# Reshaping a minibinder for a Paenibacillus PqqD family chaperone

The target is a PqqD family peptide modification chaperone from Paenibacillus, or possibly one domain of it. The site of interest is a patch of β-strands and their adjoining loops.

Target sequence: MLLALVRAKKRGLLMTTYKLKDSVKMELNEGDLMIVDMETGFVGKGNKHAYQILSLLSEQKTVNDVVNVLKSQFHESQIERIEKSVPSVLEWAVERDLVLSHP

Starting minibinder, 74 residues: DVDDAEYEIFVIFYERRGGRYVPRARLRFRFRVKRSGREGRRWVRLFIRFLRRWGRRFRRRFKRLLRVVFFAPR

Folding the sequences together gives this model.
């Protein structure tokens, strides 16, 4: 029961697509991400890793889509960081209404 | 050593009509600024530049915008 529920939650997150809201604009300045929702007035701060992840969401993508793109761009020593950071950044962005998510 | 303060920055977009400014939109931005000054001023400058870059798209809706930036610490 509990394992099946945890597995179902994880599977749902892997199928979910994410897309940056059209009103959200981003700028990277000396490694610092500034992200702003021009309609709601939200202003967020992040780093270049969050920028790299979120900049891929001009089109709808799943967690695995984003991870696969980033894995192709970085040394294998970065893969564990990428696999952990992508879900974390997407969750952060959903919580702040910066991305649209669809099951 | 908690020196960060959360500021609200209000940007009011005006349309100029016959020599008068008519407010058309009011956006509230919540922005954390360190009290050290230099870093906070840098982030404010970057934010203003950011608004200039993207504000052009909003100008089409409001003909002429005069932005007023102020803060209300909480």
């Amino acid at each position: 029961m509990l394992l099946a529920l945890v597995r179902a939650k994880k599977r749902g997150l892997l199928m979910t697509t994410y897309k940056l809201k059209d009103s959200v604009k981003m700028e990277l300045n000396e490694g610092d991400l500034m992200i702003v929702d021009m309609e709601t007035g939200f202003v967020g701060k992040g780093n270049k890793h969050a920028y790299q992840i979120l900049s891929l969401l001009s089109e709808q993508k799943t967690v695995n889509d984003v991870v696969n793109v980033l894995k192709s761009q970085f040394h294998e020593s970065q893969i564990e960081r990428i696999e952990k950071s992508v879900p974390s950044v997407l969750e952060w962005a959903v919580e702040r209404d910066l991305v649209l998510s669809h099951p | 050593d908690v020196d960060d303060a959360e500021y609200e920055i209000f940007v009011i977009f005006y349309e100029r009509r016959g020599g008068r400014y008519v407010p058309r939109a009011r956006l509230r931005f919540r922005f954390r600024v360190k009290r050290s000054g230099r870093e906070g001023r840098r982030w404010v400058r970057l934010f203003i530049r950011f608004l200039r870059r993207w504000g052009r798209r909003f100008r089409r809706r409001f003909k002429r915008l005069l932005r007023v930036v102020f803060f209300a610490p909480r």

All structures and binding effects here are computed estimates, not measurements. Each mutant is made from, and compared with, the best design so far, called the working design.

## p.Phe50Leu + p.Phe58Trp

Both phenylalanines lie in the binder's helix. The starting design has no reliable pose, so their contacts are unknown. Is this mutant the better binder?

Prediction: No, worse. The pose stays uncertain, and the two substitutions cannot be judged separately.

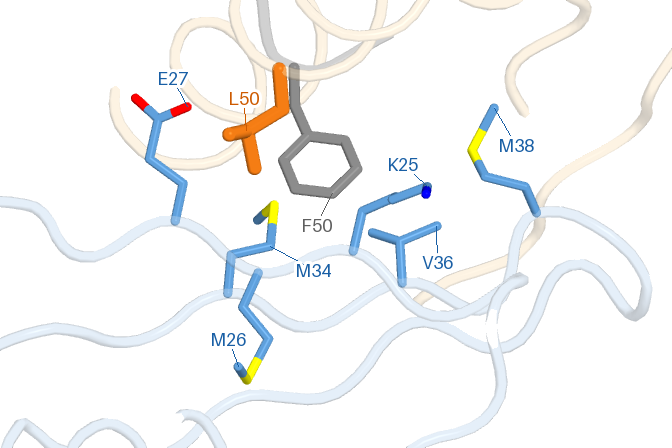
p.Phe50Leu near target Lys25, Met34 and Val36, with the old side chain gray, the new one orange and target residues blue. Here and below, any dashes link polar atoms that lie close in one sampled model; the text goes by what most predictions agree on, which may be fewer bonds.

## p.Phe50Val

Helical Phe50, its contacts still unknown, alone becomes valine. Will the target be bound less tightly?

Prediction: Yes, less tightly. No dependable pose emerges, though valine's smaller surface and poor fit in helices may contribute.

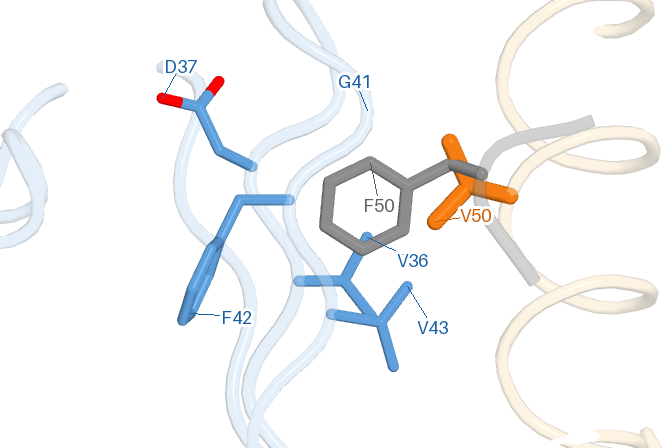
p.Phe50Val near target Val36, Phe42 and Val43, with the old binder overlaid on the new pose.

## p.Phe50His + p.Arg53Gln

Two helix residues without established contacts change, one gaining polarity and the other losing charge. Does this reduce binding?

Prediction: Yes, it does. With the pose unresolved, contacts offer no explanation.

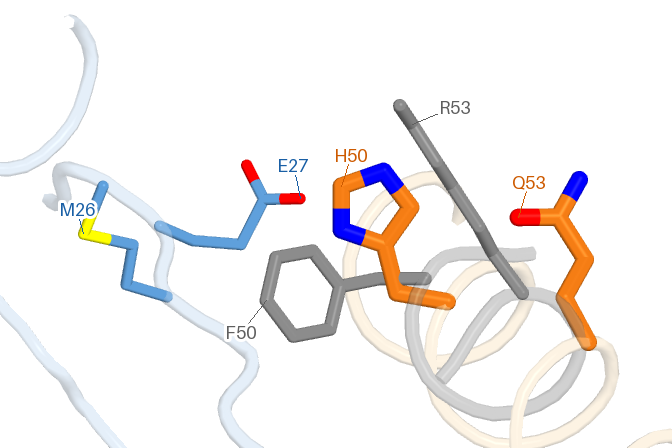
p.Phe50His + p.Arg53Gln near target Met26 and Glu27, with the old binder overlaid on the new pose.

## p.Phe47Leu

Phe47, also helical, has no known partners. Is leucine a help, a hindrance or neither?

Prediction: A help. A credible pose appears, with Leu47 against target Met34 and Val43. A compact aliphatic group probably fits this hydrophobic patch better than a ring. The working design takes up Leu47.

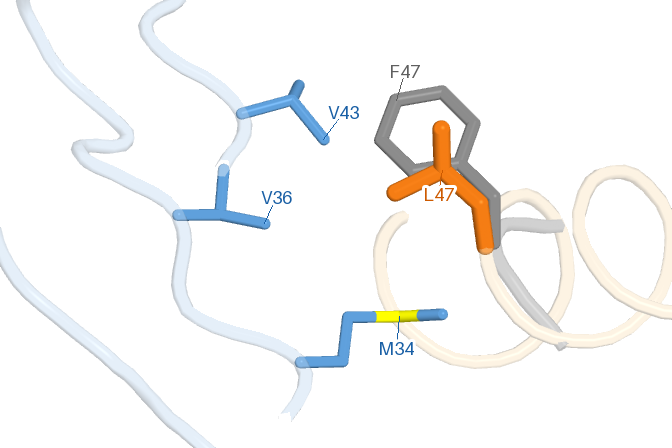
p.Phe47Leu beside target Met34, Val36 and Val43.

## p.Phe31Met + p.Leu47Tyr

Phe31, on the binder's second strand, rests on target Val43, while Leu47 meets Met34 and Val43. Is binding preserved?

Prediction: No, it is reduced, and the pose becomes uncertain. Both substitutions alter partners of Val43, so either could be responsible.

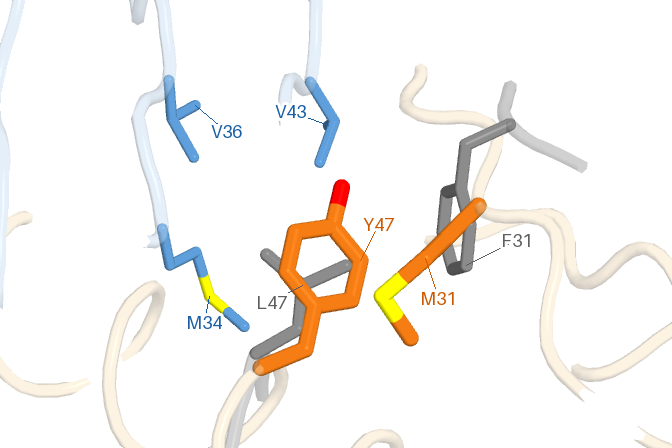
p.Phe31Met + p.Leu47Tyr near target Met34, Val36 and Val43.

## p.Leu47Tyr

Now only Leu47, lying against target Met34 and Val43, changes. Is this a gain-of-affinity substitution?

Prediction: No, affinity falls sharply, and no reliable pose remains. Tyrosine and phenylalanine both trail leucine here, suggesting too little room for a ring.

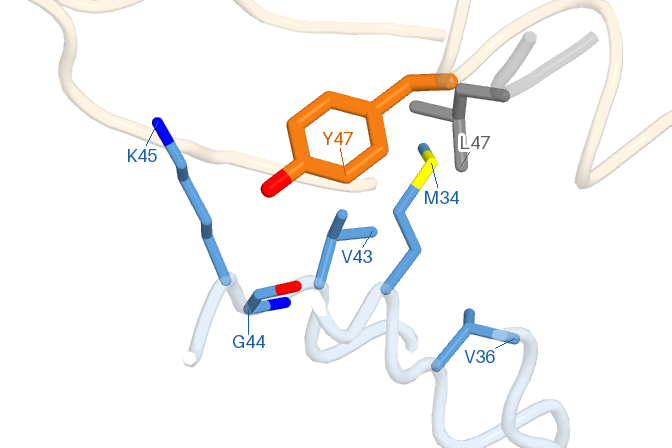
p.Leu47Tyr near target Met34, Val36, Val43 and Lys45.

## p.Ala25Lys

Ala25, on the binder's second strand, makes no steady contact with the target. Is the lysine mutant the better binder?

Prediction: No, comparable. Lys25 only grazes target Glu39, apparently too lightly for the opposite charges to matter. Alanine stays.

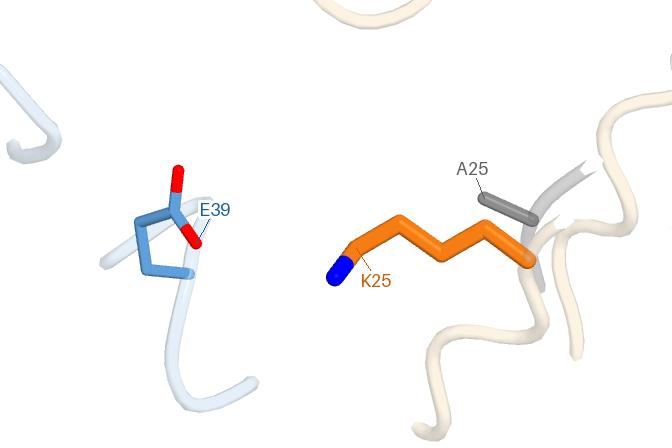
p.Ala25Lys beside target Glu39.

## p.Arg16Leu + p.Trp54Glu

Arg16, on the binder's first strand, has no lasting target contact. Helical Trp54 leans on target Lys25 and Met38. Will the target be bound less tightly?

Prediction: No, more tightly. Leu16 also stays clear of the target, and Glu54 keeps Lys25 but leaves Met38. Binder Leu27 now reaches Met38, and Leu51 reaches Val36. Removing the bulky indole may let the surfaces settle together, and glutamate suits a neighboring lysine, but neither substitution is tested alone. Both are kept.

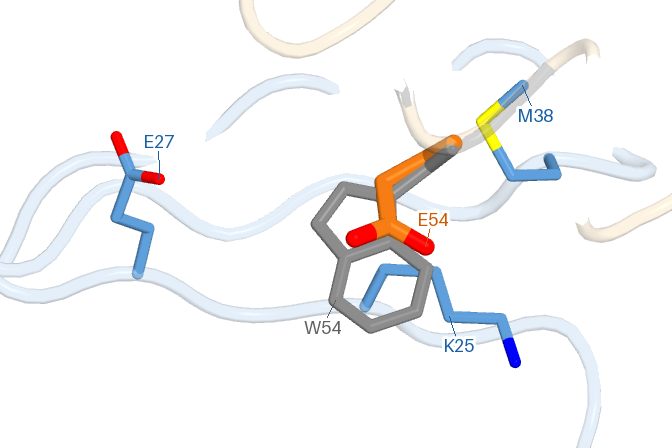
p.Trp54Glu beside target Lys25, Glu27 and Met38.

## p.Leu27Phe

Leu27, on the binder's second strand, sits against target Met38. Does phenylalanine reduce binding?

Prediction: Yes, it does. Phe27 keeps Met38 and adds Glu39, yet the ring may be too bulky beside this loop.

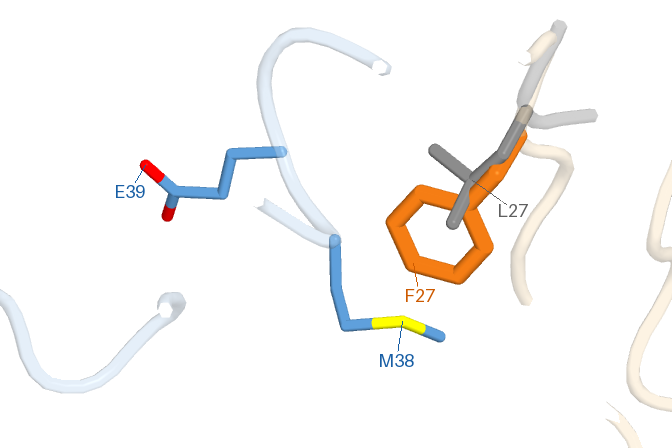
p.Leu27Phe beside target Met38 and Glu39.

## p.Phe50Met

In the working design, Phe50 covers target Lys25, Met26, Glu27, Met34 and Val36. Does methionine help, hinder or do neither?

Prediction: It hinders badly. Met50 touches the same residues, but binder Leu27 loses Met38, Leu47 loses Val43 and Leu51 loses Val36. Meanwhile, binder Trp43 picks up Asp32 and Leu33, and Leu46 picks up Glu27. The broad, rigid ring seems to hold the helix in position as a flexible chain cannot.

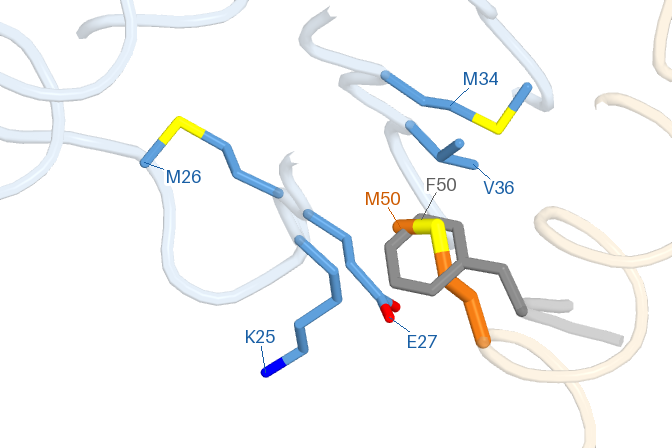
p.Phe50Met against target Lys25, Met26, Glu27, Met34 and Val36.

## p.Phe29Ala

Phe29 reaches from the binder's second strand to target Met38, Gly41 and Val43. Is binding preserved with alanine?

Prediction: No, it is greatly reduced, and the pose is no longer trustworthy. A methyl group presumably cannot fill the space over Gly41, which has no side chain.

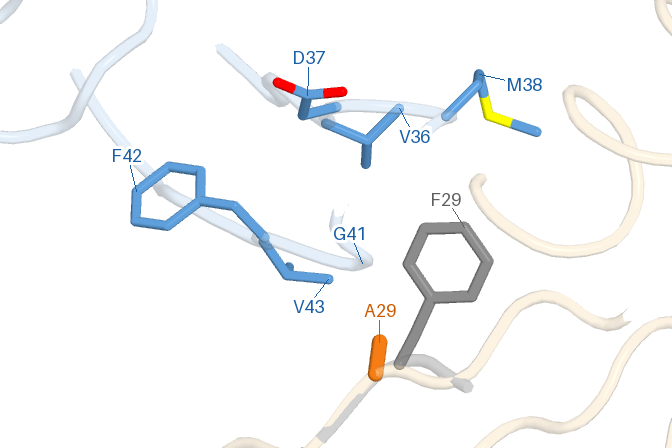
p.Phe29Ala near target Met38, Gly41 and Val43, with the mutant overlaid on the earlier pose.

## p.Arg53Tyr

Helical Arg53 forms a salt bridge with target Glu27. Does tyrosine bring a gain in affinity?

Prediction: No, a large loss, leaving no convincing pose. Neutral tyrosine cannot form the salt bridge, which probably helps orient the helix.

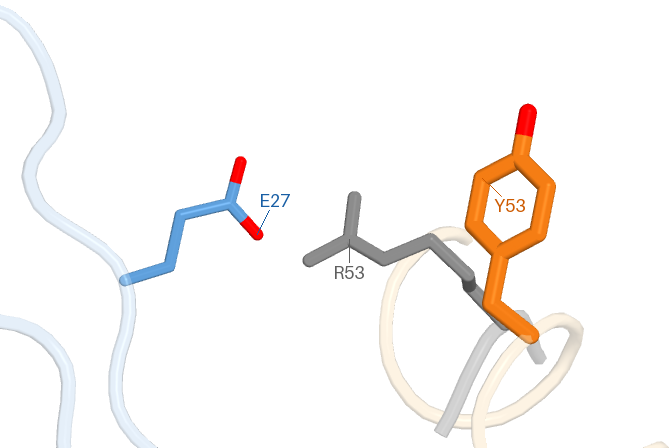
p.Arg53Tyr near target Glu27.

## p.Arg28Tyr

Arg28, on the binder's second strand, brushes target Thr40 and Gly41. Is the tyrosine mutant the better binder?

Prediction: No, far worse. Tyr28 brushes only Gly41, and so small a change in contact does not explain the drop.

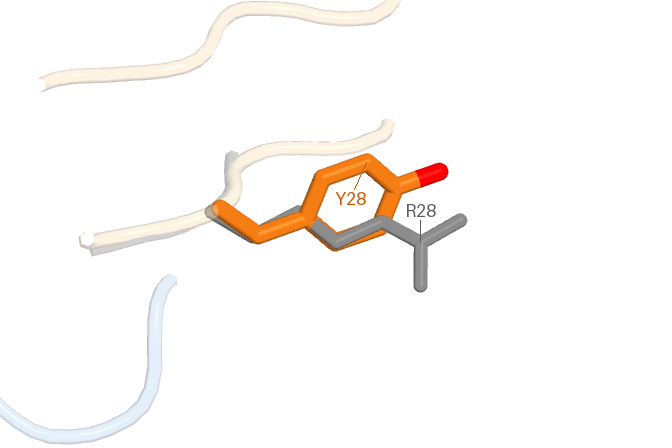
p.Arg28Tyr, with no target residue close enough to draw.

## p.Leu27Val

Binder Leu27, still against target Met38, becomes smaller. Will the target be held less tightly?

Prediction: No, more tightly. Val27 meets Met38 and Glu39, just as phenylalanine does, so its advantage probably lies in its small size and preference for β-strands. It joins the working design.

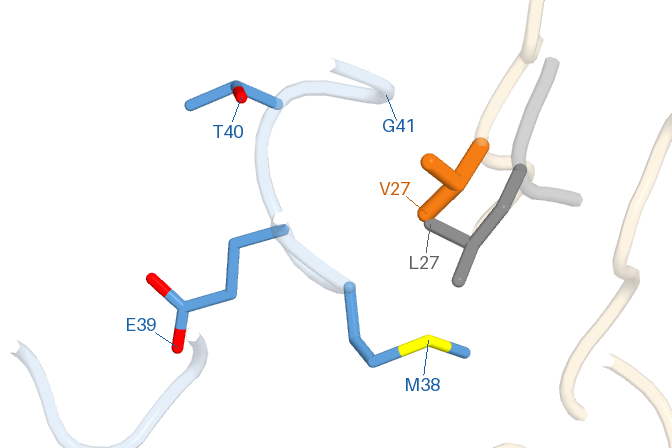
p.Leu27Val beside target Met38, Glu39, Thr40 and Gly41.

## p.Phe29Met

Binder Phe29 now contacts target Val36 as well as Met38, Gly41 and Val43. Does methionine reduce binding?

Prediction: Yes, it does. Met29 loses Val36 and keeps the rest. It seems to fill part of the space that alanine leaves empty, without matching the ring's breadth.

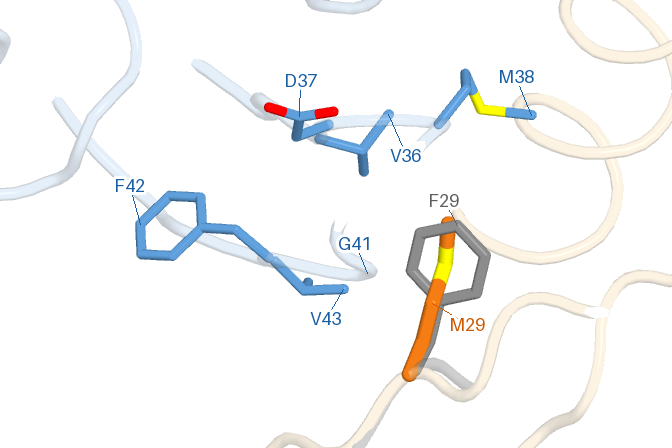
p.Phe29Met beside target Val36, Met38, Gly41 and Val43.

## p.Arg42Tyr

Arg42, early in the helix, forms a salt bridge with target Glu30. Is tyrosine a help, a hindrance or neither?

Prediction: A serious hindrance. Tyr42 hydrogen-bonds to target Asn29 and Asp32 instead. Binder Trp43 leaves Val43 for Asp32 and Leu33, Leu46 settles on Asn29, and Val27 loses Met38 and Glu39. Without the charge pair, the binder appears to shift toward Asp32 at the expense of its hydrophobic contacts.

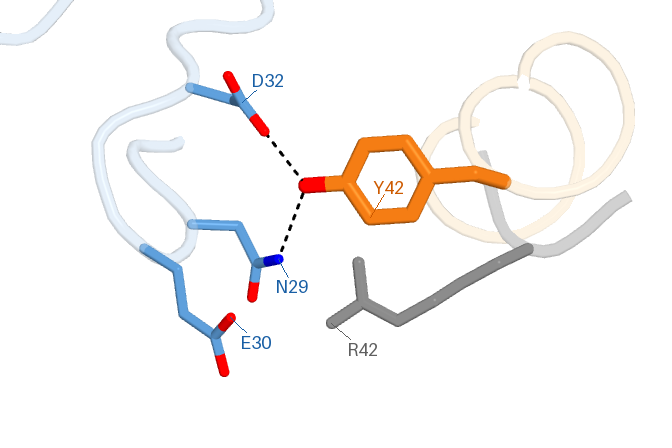
p.Arg42Tyr near target Asn29, Glu30 and Asp32.

## p.Arg53Lys

Binder Arg53, paired with target Glu27, becomes lysine. Is binding preserved?

Prediction: Yes, essentially. Lys53 keeps the salt bridge, which, given the tyrosine result, suggests that positive charge is what counts. Arginine stays.

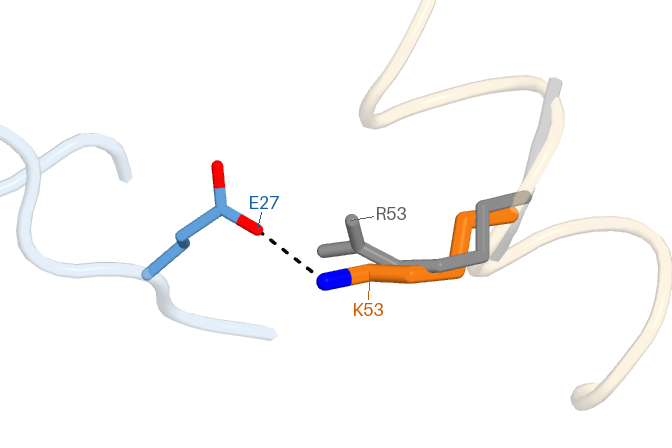
p.Arg53Lys beside target Glu27.

## p.Arg64Leu

Arg64, on the binder's third strand, has no steady target contact. Is this a gain-of-affinity substitution?

Prediction: Yes, affinity improves greatly. Leu64 has no steady contact either, but binder Phe29 gains target Asp37 and Phe42, and Phe58 gains Lys25. The effect looks indirect, perhaps through a better-packed binder fold. Leu64 is carried forward.

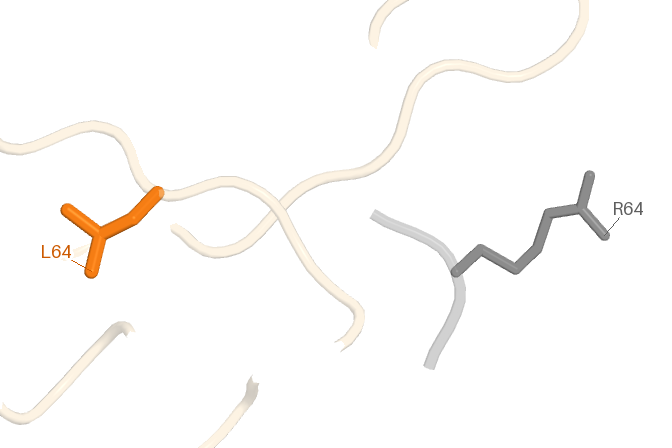
p.Arg64Leu, with the old binder overlaid on the new pose and no target residue close enough to draw.

## p.Phe13Tyr + p.Leu46Ala

Phe13, on the binder's first strand, grazes target Met38, and helical Leu46 grazes Asn29 and Met34. Is this mutant the better binder?

Prediction: No, comparable. Those light contacts persist, and Ala46 also skims Glu27. Both positions seem peripheral, and neither substitution is kept.

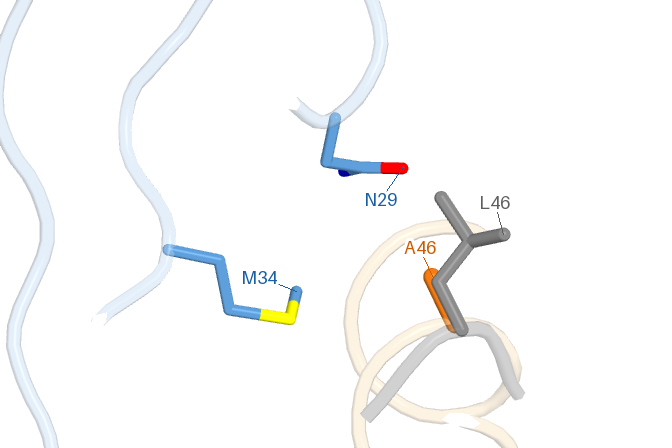
p.Leu46Ala near target Asn29 and Met34.

## The resulting design

The best design carries p.Arg16Leu + p.Leu27Val + p.Phe47Leu + p.Trp54Glu + p.Arg64Leu. It is predicted to bind far better than the starting design, with a confidently modelled interface.

Final sequence: DVDDAEYEIFVIFYELRGGRYVPRARVRFRFRVKRSGREGRRWVRLLIRFLRREGRRFRRRFKLLLRVVFFAPR

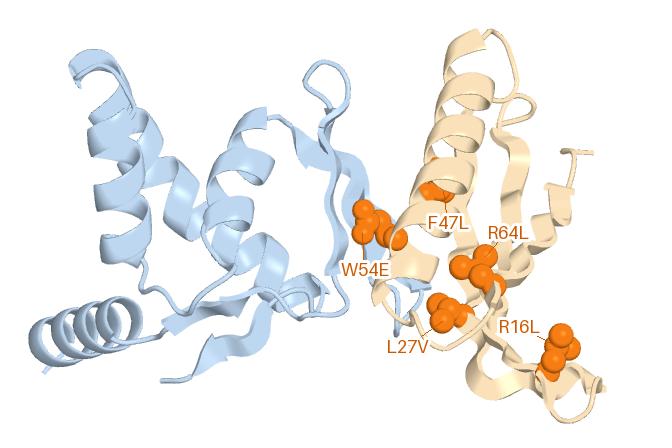
The final complex, with the target pale blue, the binder pale orange and the substituted side chains as orange spheres.

## What does this target want from a binder?

The predictions favor hydrophobic cover over target Met34, Val36, Met38 and Val43, with each side chain sized to its place. Broad rings do best at binder positions 29 and 50, where Phe29 spans target Val36 to Val43 and Phe50 covers Lys25 to Glu27, Met34 and Val36. Compact aliphatic groups do best at positions 47 (leucine) and 27 (valine). Binder Trp43, Leu51, Glu54 and Phe58 complete the surface, though their individual contributions are not isolated.

Around this core, the predictions favor positive charges facing the target's glutamates: arginine at position 42 for Glu30, and arginine or lysine at 53 for Glu27. Away from the interface, they favor leucine at 64.

They argue against rings at 27 and 47, smaller or more flexible side chains at 29 and 50, and tyrosine in place of Arg28, Arg42 or Arg53. New contacts alone do not ensure better predicted binding, especially when they come at the cost of the central packing.